Point mutations in a minibinder against an ArnR1-like winged helix-turn-helix protein

The target was the ArnR1-like winged helix-turn-helix domain-containing protein from Methanomethylophilus alvi.

Target sequence: MSEGKIATILAFAKKNSFVKTSSFNTHLKELGVSGKDCRGILDALADCGYLERTKTDGVVYLWRITPSGEDFLRRAGVSK

Starting binder sequence: PSEEEKKAIKEPIEAIRRILMRIYDALLDLQRAVRKSGKISKKGKKAALSLISFLLVAVADVNESLNKIRDSLN

Predicted starting complex, target first:
């Protein structure tokens, strides 16, 4: 997964604070990512420490950018 | 709407969001404390964790609504 795509995903998480997987699916679909691949991408970013994954009861997961993910955005040049 | 009207709406949204972030963090702290407790029964933990999960989802849903309101102004 490219550095630019990672930055785009993390920027969405930063802009929206805490995001349900379903809301990420909608955003990632606009970027051309299939809904079946979305959860795997989010899990990989959480494994890297860039996202915080919170499991709730049932199938709902919540995602939030971590300080490490914010550092990634700064290093990737995502700034105003 | 004017930039002044947009600002008058966005400032309260972000104020509410800061409160939601504190609630979310407190709920995560509560979840961890319940999971670590050696004195809460298995049934008590399941009930408490279920309620905490409901609250986490509710906070996320309110946050999502605020995001939609914010985005409608652009």

All structures and effects on binding described here were predicted by computation, and none has been tested in an experiment.

The first design carried L49→M in binder helix 2, and its predicted engagement of the target was comparable to that of the start. L49 had only grazed target D57, and methionine made no stable contact, suggesting that little was at stake here. The starting sequence remained the working design.

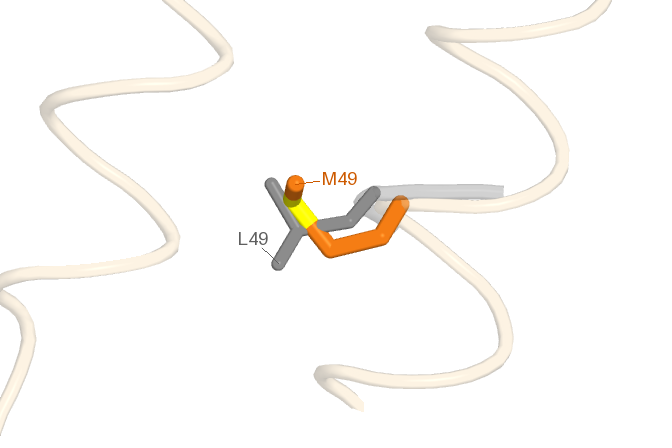
The binder's L49→M site, with no target residue near enough to draw; close-ups show the old side chain in gray, the new one in orange and any target residues in blue. The close-ups each come from a single predicted structure, whose polar contacts are dashed; the text goes by what most predictions agree on, which may be fewer bonds.

The M21→I mutation in helix 1 boosted predicted affinity. M21 had rested against target F18, whereas isoleucine only brushed target S17, F18 and R64. A shorter, less flexible side chain may have been easier to accommodate, but these lighter contacts did not themselves explain the gain. I21 entered the working design.

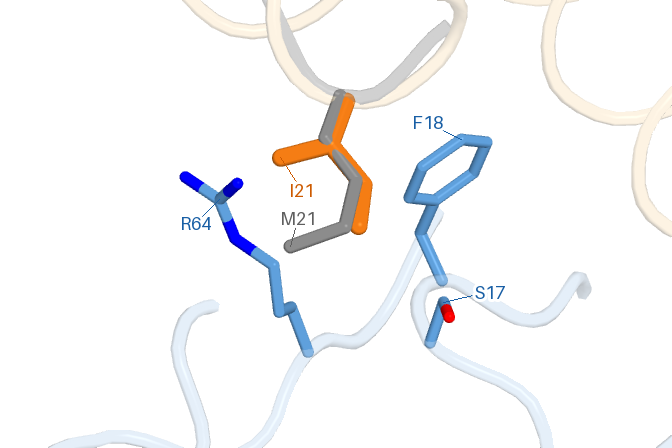
The binder's M21→I mutation with target S17, F18 and R64.

Following A60→N in helix 2, the binder was predicted to bind more weakly. Alanine had lain against target F18 and L62, and asparagine kept those contacts while also reaching target K20. A larger, polar amide was probably a poor match for this hydrophobic patch, where it would shed water without a compensating hydrogen bond. A60 was retained.

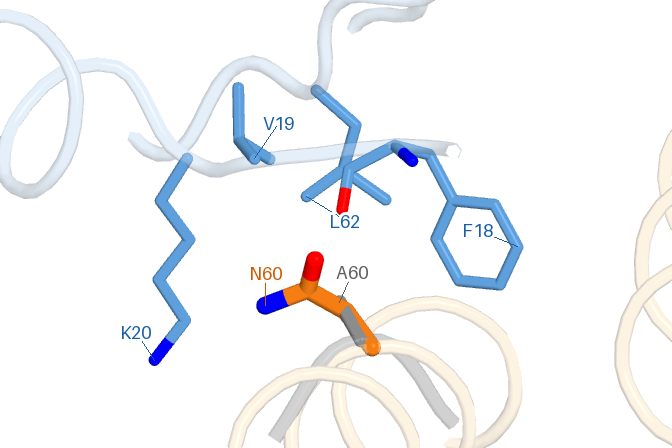
The binder's A60→N mutation with target F18, V19, K20 and L62.

Modeled engagement of the target by the S53→M variant waned. Both side chains at this helix 2 position packed against target T56 and D57, but only serine hydrogen-bonded to the D57 backbone. Losing that bond while adding bulk likely accounted for the decline, and S53 stayed.

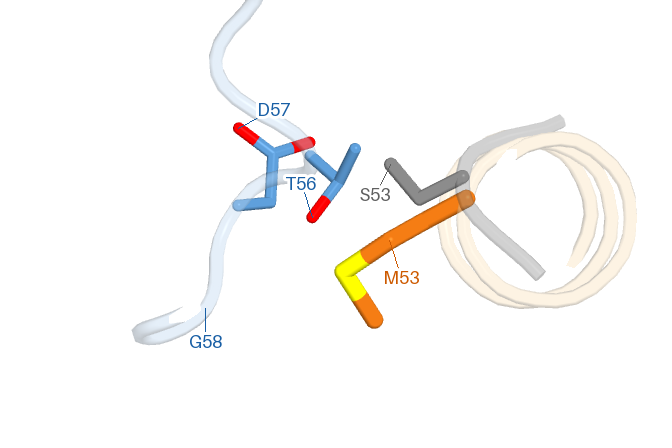
The binder's S53→M mutation with target T56, D57 and G58.

For R17→F in helix 1, the result was that predicted binding deteriorated. Arginine had lightly touched target N16 and S17, while phenylalanine found no lasting partner. Binder I21 gained packing against target F18, but binder A60 lost contact with target L62, and binder N63 and N67 lost their hydrogen bonds to the backbone of target F18 and N16, respectively. The cost seemed to arise from a shift across the interface, and the mutation was dropped.

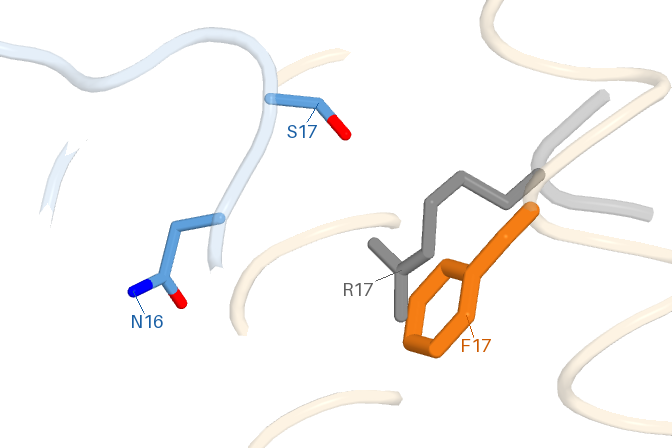
The binder's R17→F mutation with target N16 and S17.

The computed effect of R17→G was reduced engagement relative to the working design. Glycine did not maintain arginine's faint contacts. Binder I21 settled against target S17, but binder Y24 and A60 lost their packing with target R64 and L62, respectively, and binder R70 lost its bond to the target K15 backbone. Since both a large and a minimal replacement disturbed other contacts, R17 may have helped position the helices, and it was kept.

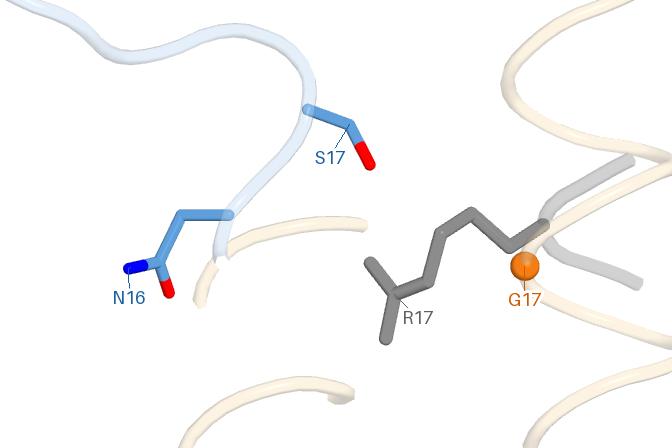
The binder's R17→G mutation with target N16 and S17.

The L20→K mutation in helix 1 compromised predicted affinity. Lysine packed against target F18, which leucine had scarcely reached, so closer contact alone was not enough. Placing a charge beside a hydrophobic patch, or removing a leucine that could support the binder's own fold, may have outweighed it. The working design kept L20.

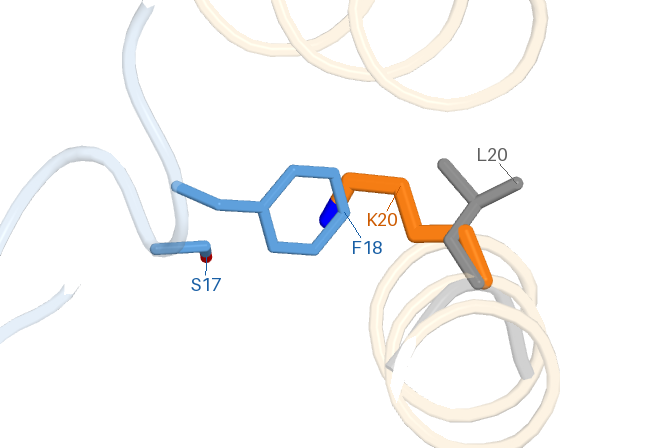
The binder's L20→K mutation with target S17 and F18.

Following Y24→K in helix 1, the binder was expected to bind far more weakly. The tyrosine ring had packed against target F18, L62 and R64, and no reliable bound arrangement emerged with lysine. A flexible, positive side chain would plausibly fail to replace the ring's broad surface and could be repelled by target R64. Y24 was retained.

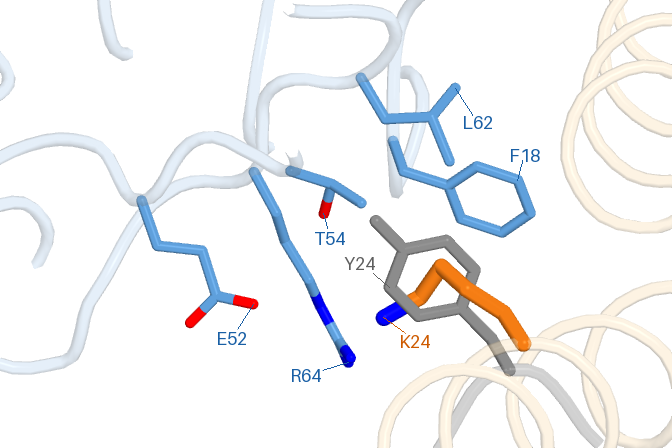
The binder's Y24→K mutation with target F18, E52, T54, L62 and R64.

Predicted engagement by the S53→N variant persisted essentially unchanged. Asparagine preserved the packing against target T56 and D57 and made its own hydrogen bond to D57 in place of serine's bond to the backbone. Set beside the methionine result, this suggested that the target loop accepted a compact polar residue able to bond with it. With no clear gain, S53 stayed.

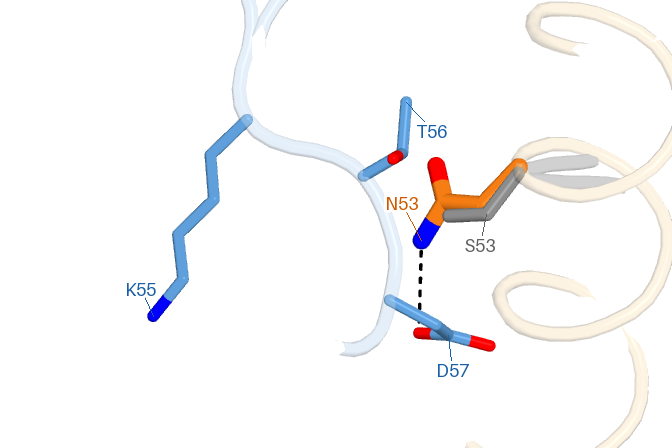
The binder's S53→N mutation with target K55, T56 and D57.

The finding for D25→L in helix 1 was that predicted binding deteriorated sharply. Aspartate had formed a salt bridge with R64 on a target strand, and the leucine variant could not be placed on the target with confidence. Leucine offered the arginine neither a countercharge nor a hydrogen-bond acceptor, a likely reason for the loss. The mutation was discarded.

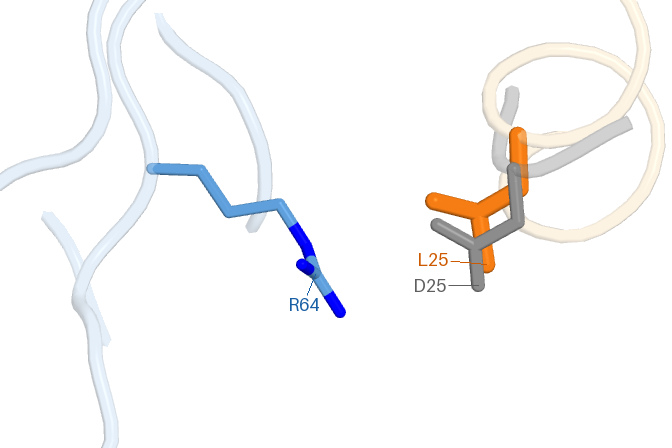
The binder's D25→L mutation with target R64.

The modeled effect of N63→Y in helix 2 was greatly reduced engagement. Asparagine had hydrogen-bonded to the backbone of target N16 and F18 while packing against F18. Tyrosine yielded no dependable model of the complex, possibly because its ring could not fit where the small amide had approached the target backbone. N63 was kept.

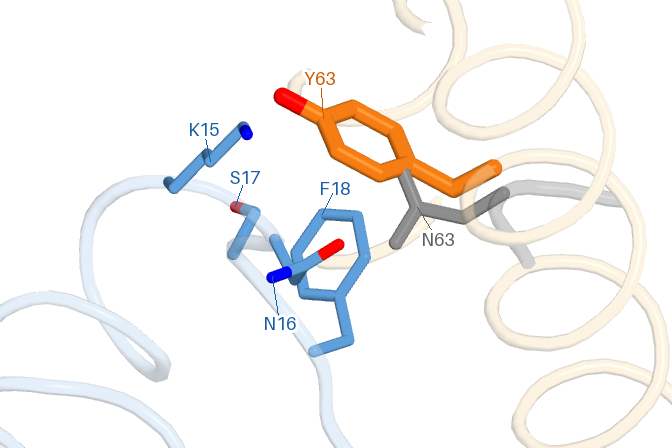
The binder's N63→Y mutation with target K15, N16, S17 and F18.

The Y24→F mutation lowered predicted affinity. Phenylalanine packed against target F18, L62 and R64 just as tyrosine had, so the contacts did not account for the difference. The ring alone was better tolerated than lysine, but the hydroxyl apparently contributed too, perhaps by suiting the polar surroundings. Y24 remained in place.

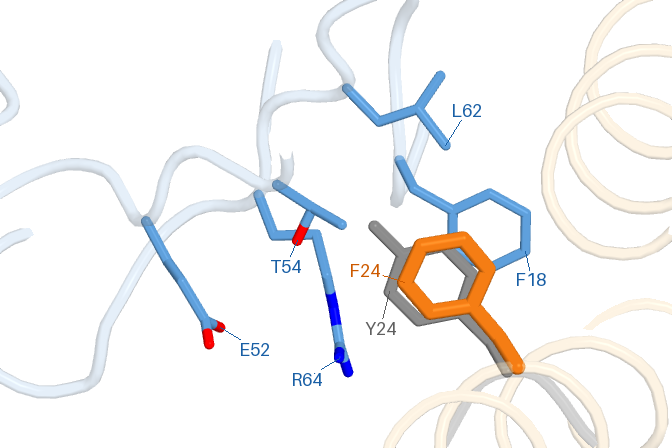
The binder's Y24→F mutation with target F18, E52, T54, L62 and R64.

Following S53→Q, computed binding was weaker. Glutamine still lay against target T56 and D57, but serine's hydrogen bond to the D57 backbone disappeared, as did the bond from binder S50 to target D57. Glutamine is only a methylene longer than the tolerated asparagine, which suggested that it, like methionine, was too long to bond with this loop. S53 was again retained.

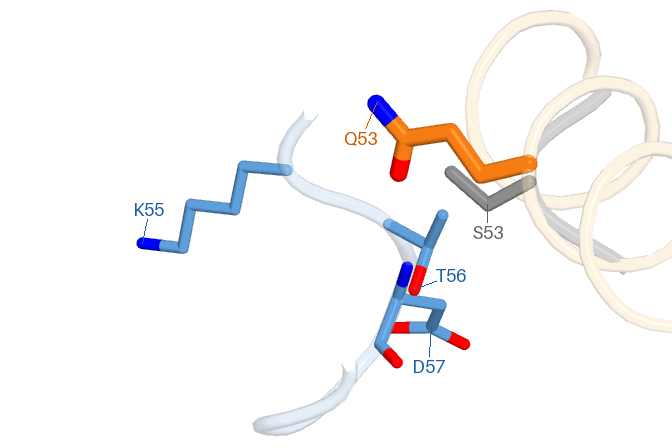
The binder's S53→Q mutation with target K55, T56 and D57.

Predicted engagement of the target by the I69→R variant intensified. Neither residue at this helix 2 position made a persistent contact with the target, leaving the gain unexplained by the interface. Arginine favors helices more than isoleucine does, so an effect on the binder's own structure was possible. R69 joined I21 in the working design.

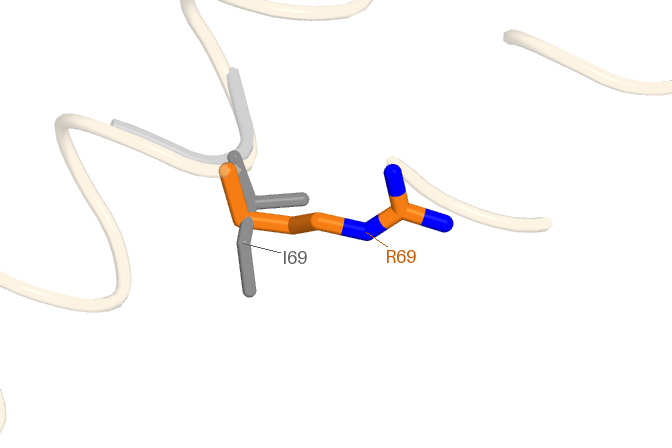
The binder's I69→R mutation, with no target residue near enough to draw.

For L51→F in helix 2, the conclusion was that predicted binding held steady. Neither leucine nor phenylalanine engaged the target consistently, and the larger hydrophobic side chain appeared to be accommodated without benefit. The mutation was not carried forward.

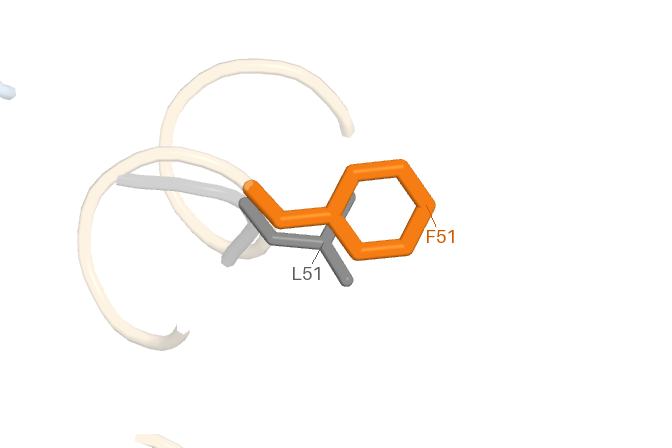
The binder's L51→F mutation, with no target residue within drawing range.

The predicted effect of Q31→R in helix 1 was improved engagement relative to the working design. Glutamine had only skimmed target T54 and K55, whereas arginine hydrogen-bonded to the K55 backbone. Its longer reach probably brought a donor to the backbone carbonyl, and this seemed to outweigh the loss of packing between binder L28 and target T54. R31 was added to the working design.

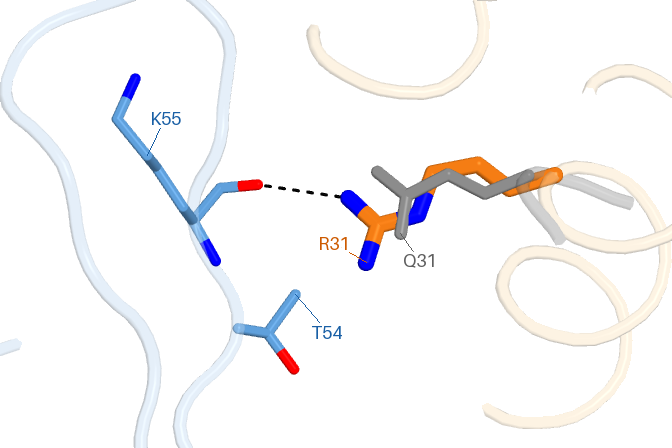
The binder's Q31→R mutation with target T54 and K55.

The N63→K mutation severely compromised predicted affinity. Lysine kept the hydrogen bonds to the backbone of target N16 and F18 and packed against target S17 as well as F18. Binder R17 gained a bond to the target K15 backbone, while binder E64 exchanged its salt bridge with target K20 for a backbone hydrogen bond. These changes did not readily explain so large a drop, although lysine, like tyrosine, may have been too big for the site. N63 stayed.

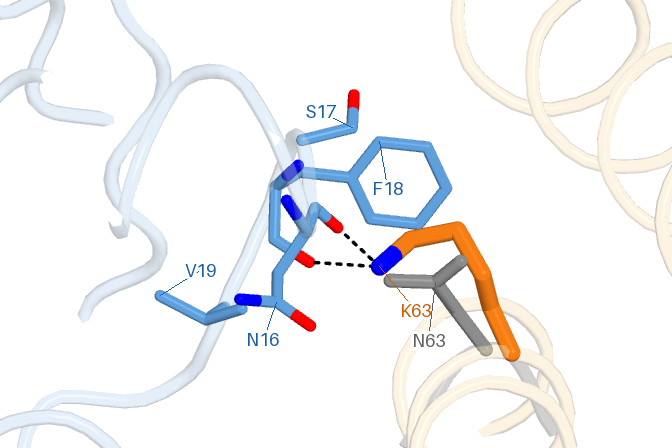
The binder's N63→K mutation with target N16, S17, F18 and V19.

Following D25→N, the binder was predicted to bind about as strongly as before. The salt bridge to target R64 became a hydrogen bond. Together with the leucine result, this implied that a polar partner for the arginine mattered more than a full negative charge. The working design kept D25.

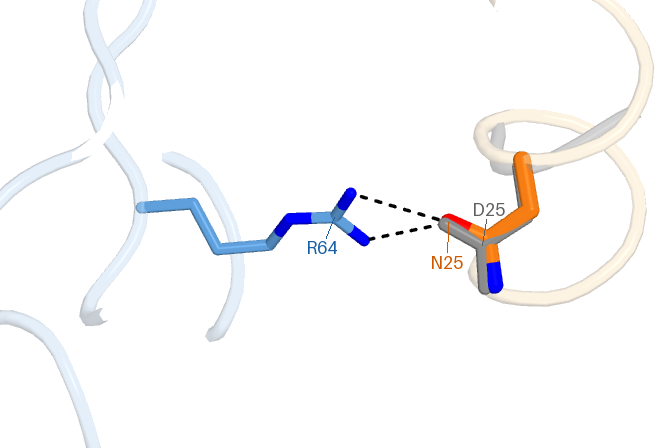
The binder's D25→N mutation with target R64.

Modeled engagement by the R70→Q variant waned. Near the end of helix 2, arginine had packed against target K15 and hydrogen-bonded to its backbone and to target N16. The shorter glutamine sustained none of these contacts, which were apparently worth more than relief from the nearby positive charge of target K15. R70 was retained.

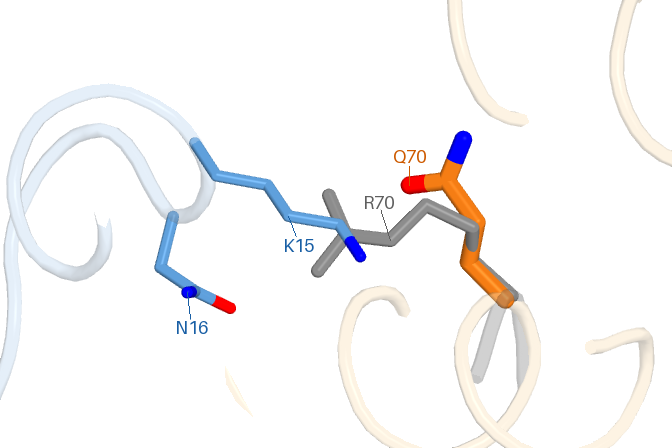
The binder's R70→Q mutation with target K15 and N16.

The best design overall combined M21→I, Q31→R and I69→R. It was predicted to bind far better than the start, and its interface was modeled with confidence.

Final binder sequence: PSEEEKKAIKEPIEAIRRILIRIYDALLDLRRAVRKSGKISKKGKKAALSLISFLLVAVADVNESLNKRRDSLN

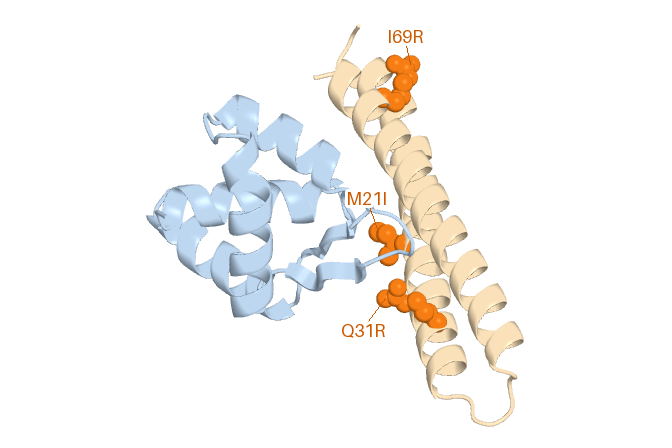
The whole final complex, with the target in pale blue, the binder in pale orange and the side chains changed by M21→I, Q31→R and I69→R as orange spheres.

Taken together, the predictions favored a binder that covered target F18 and L62 and made well-fitted polar contacts around them. Binder positions 24, 25 and 63 were the most sensitive of those tested. They called for tyrosine at 24 against the hydrophobic patch, aspartate or asparagine at 25 facing target R64, and asparagine at 63 against the backbone of target N16 and F18. The models also preferred a small alanine at binder position 60, a short hydrogen-bonding residue at 53 beside target D57, and arginines at 31 and 70 that could reach the backbone of target K55 and K15, respectively. Binder R17, L20, I21 and R69 were favored despite limited or absent direct contact.

Other contacts in the final model were never probed by mutation. Binder V57 packed against target T56 and V60, and binder V59 against target F18. Binder S50 and N67 hydrogen-bonded to target D57 and N16, respectively, while the acidic binder residues D61 and E64 paired with target K20, and binder D71 with target K15.

The predictions disfavored lysine at binder positions 20, 24 and 63, bulky or long replacements at 53 and 63, a larger polar residue at 60, and a nonpolar one at 25. They also weighed against removing the hydroxyl of binder Y24 or the arginines at 17 and 70.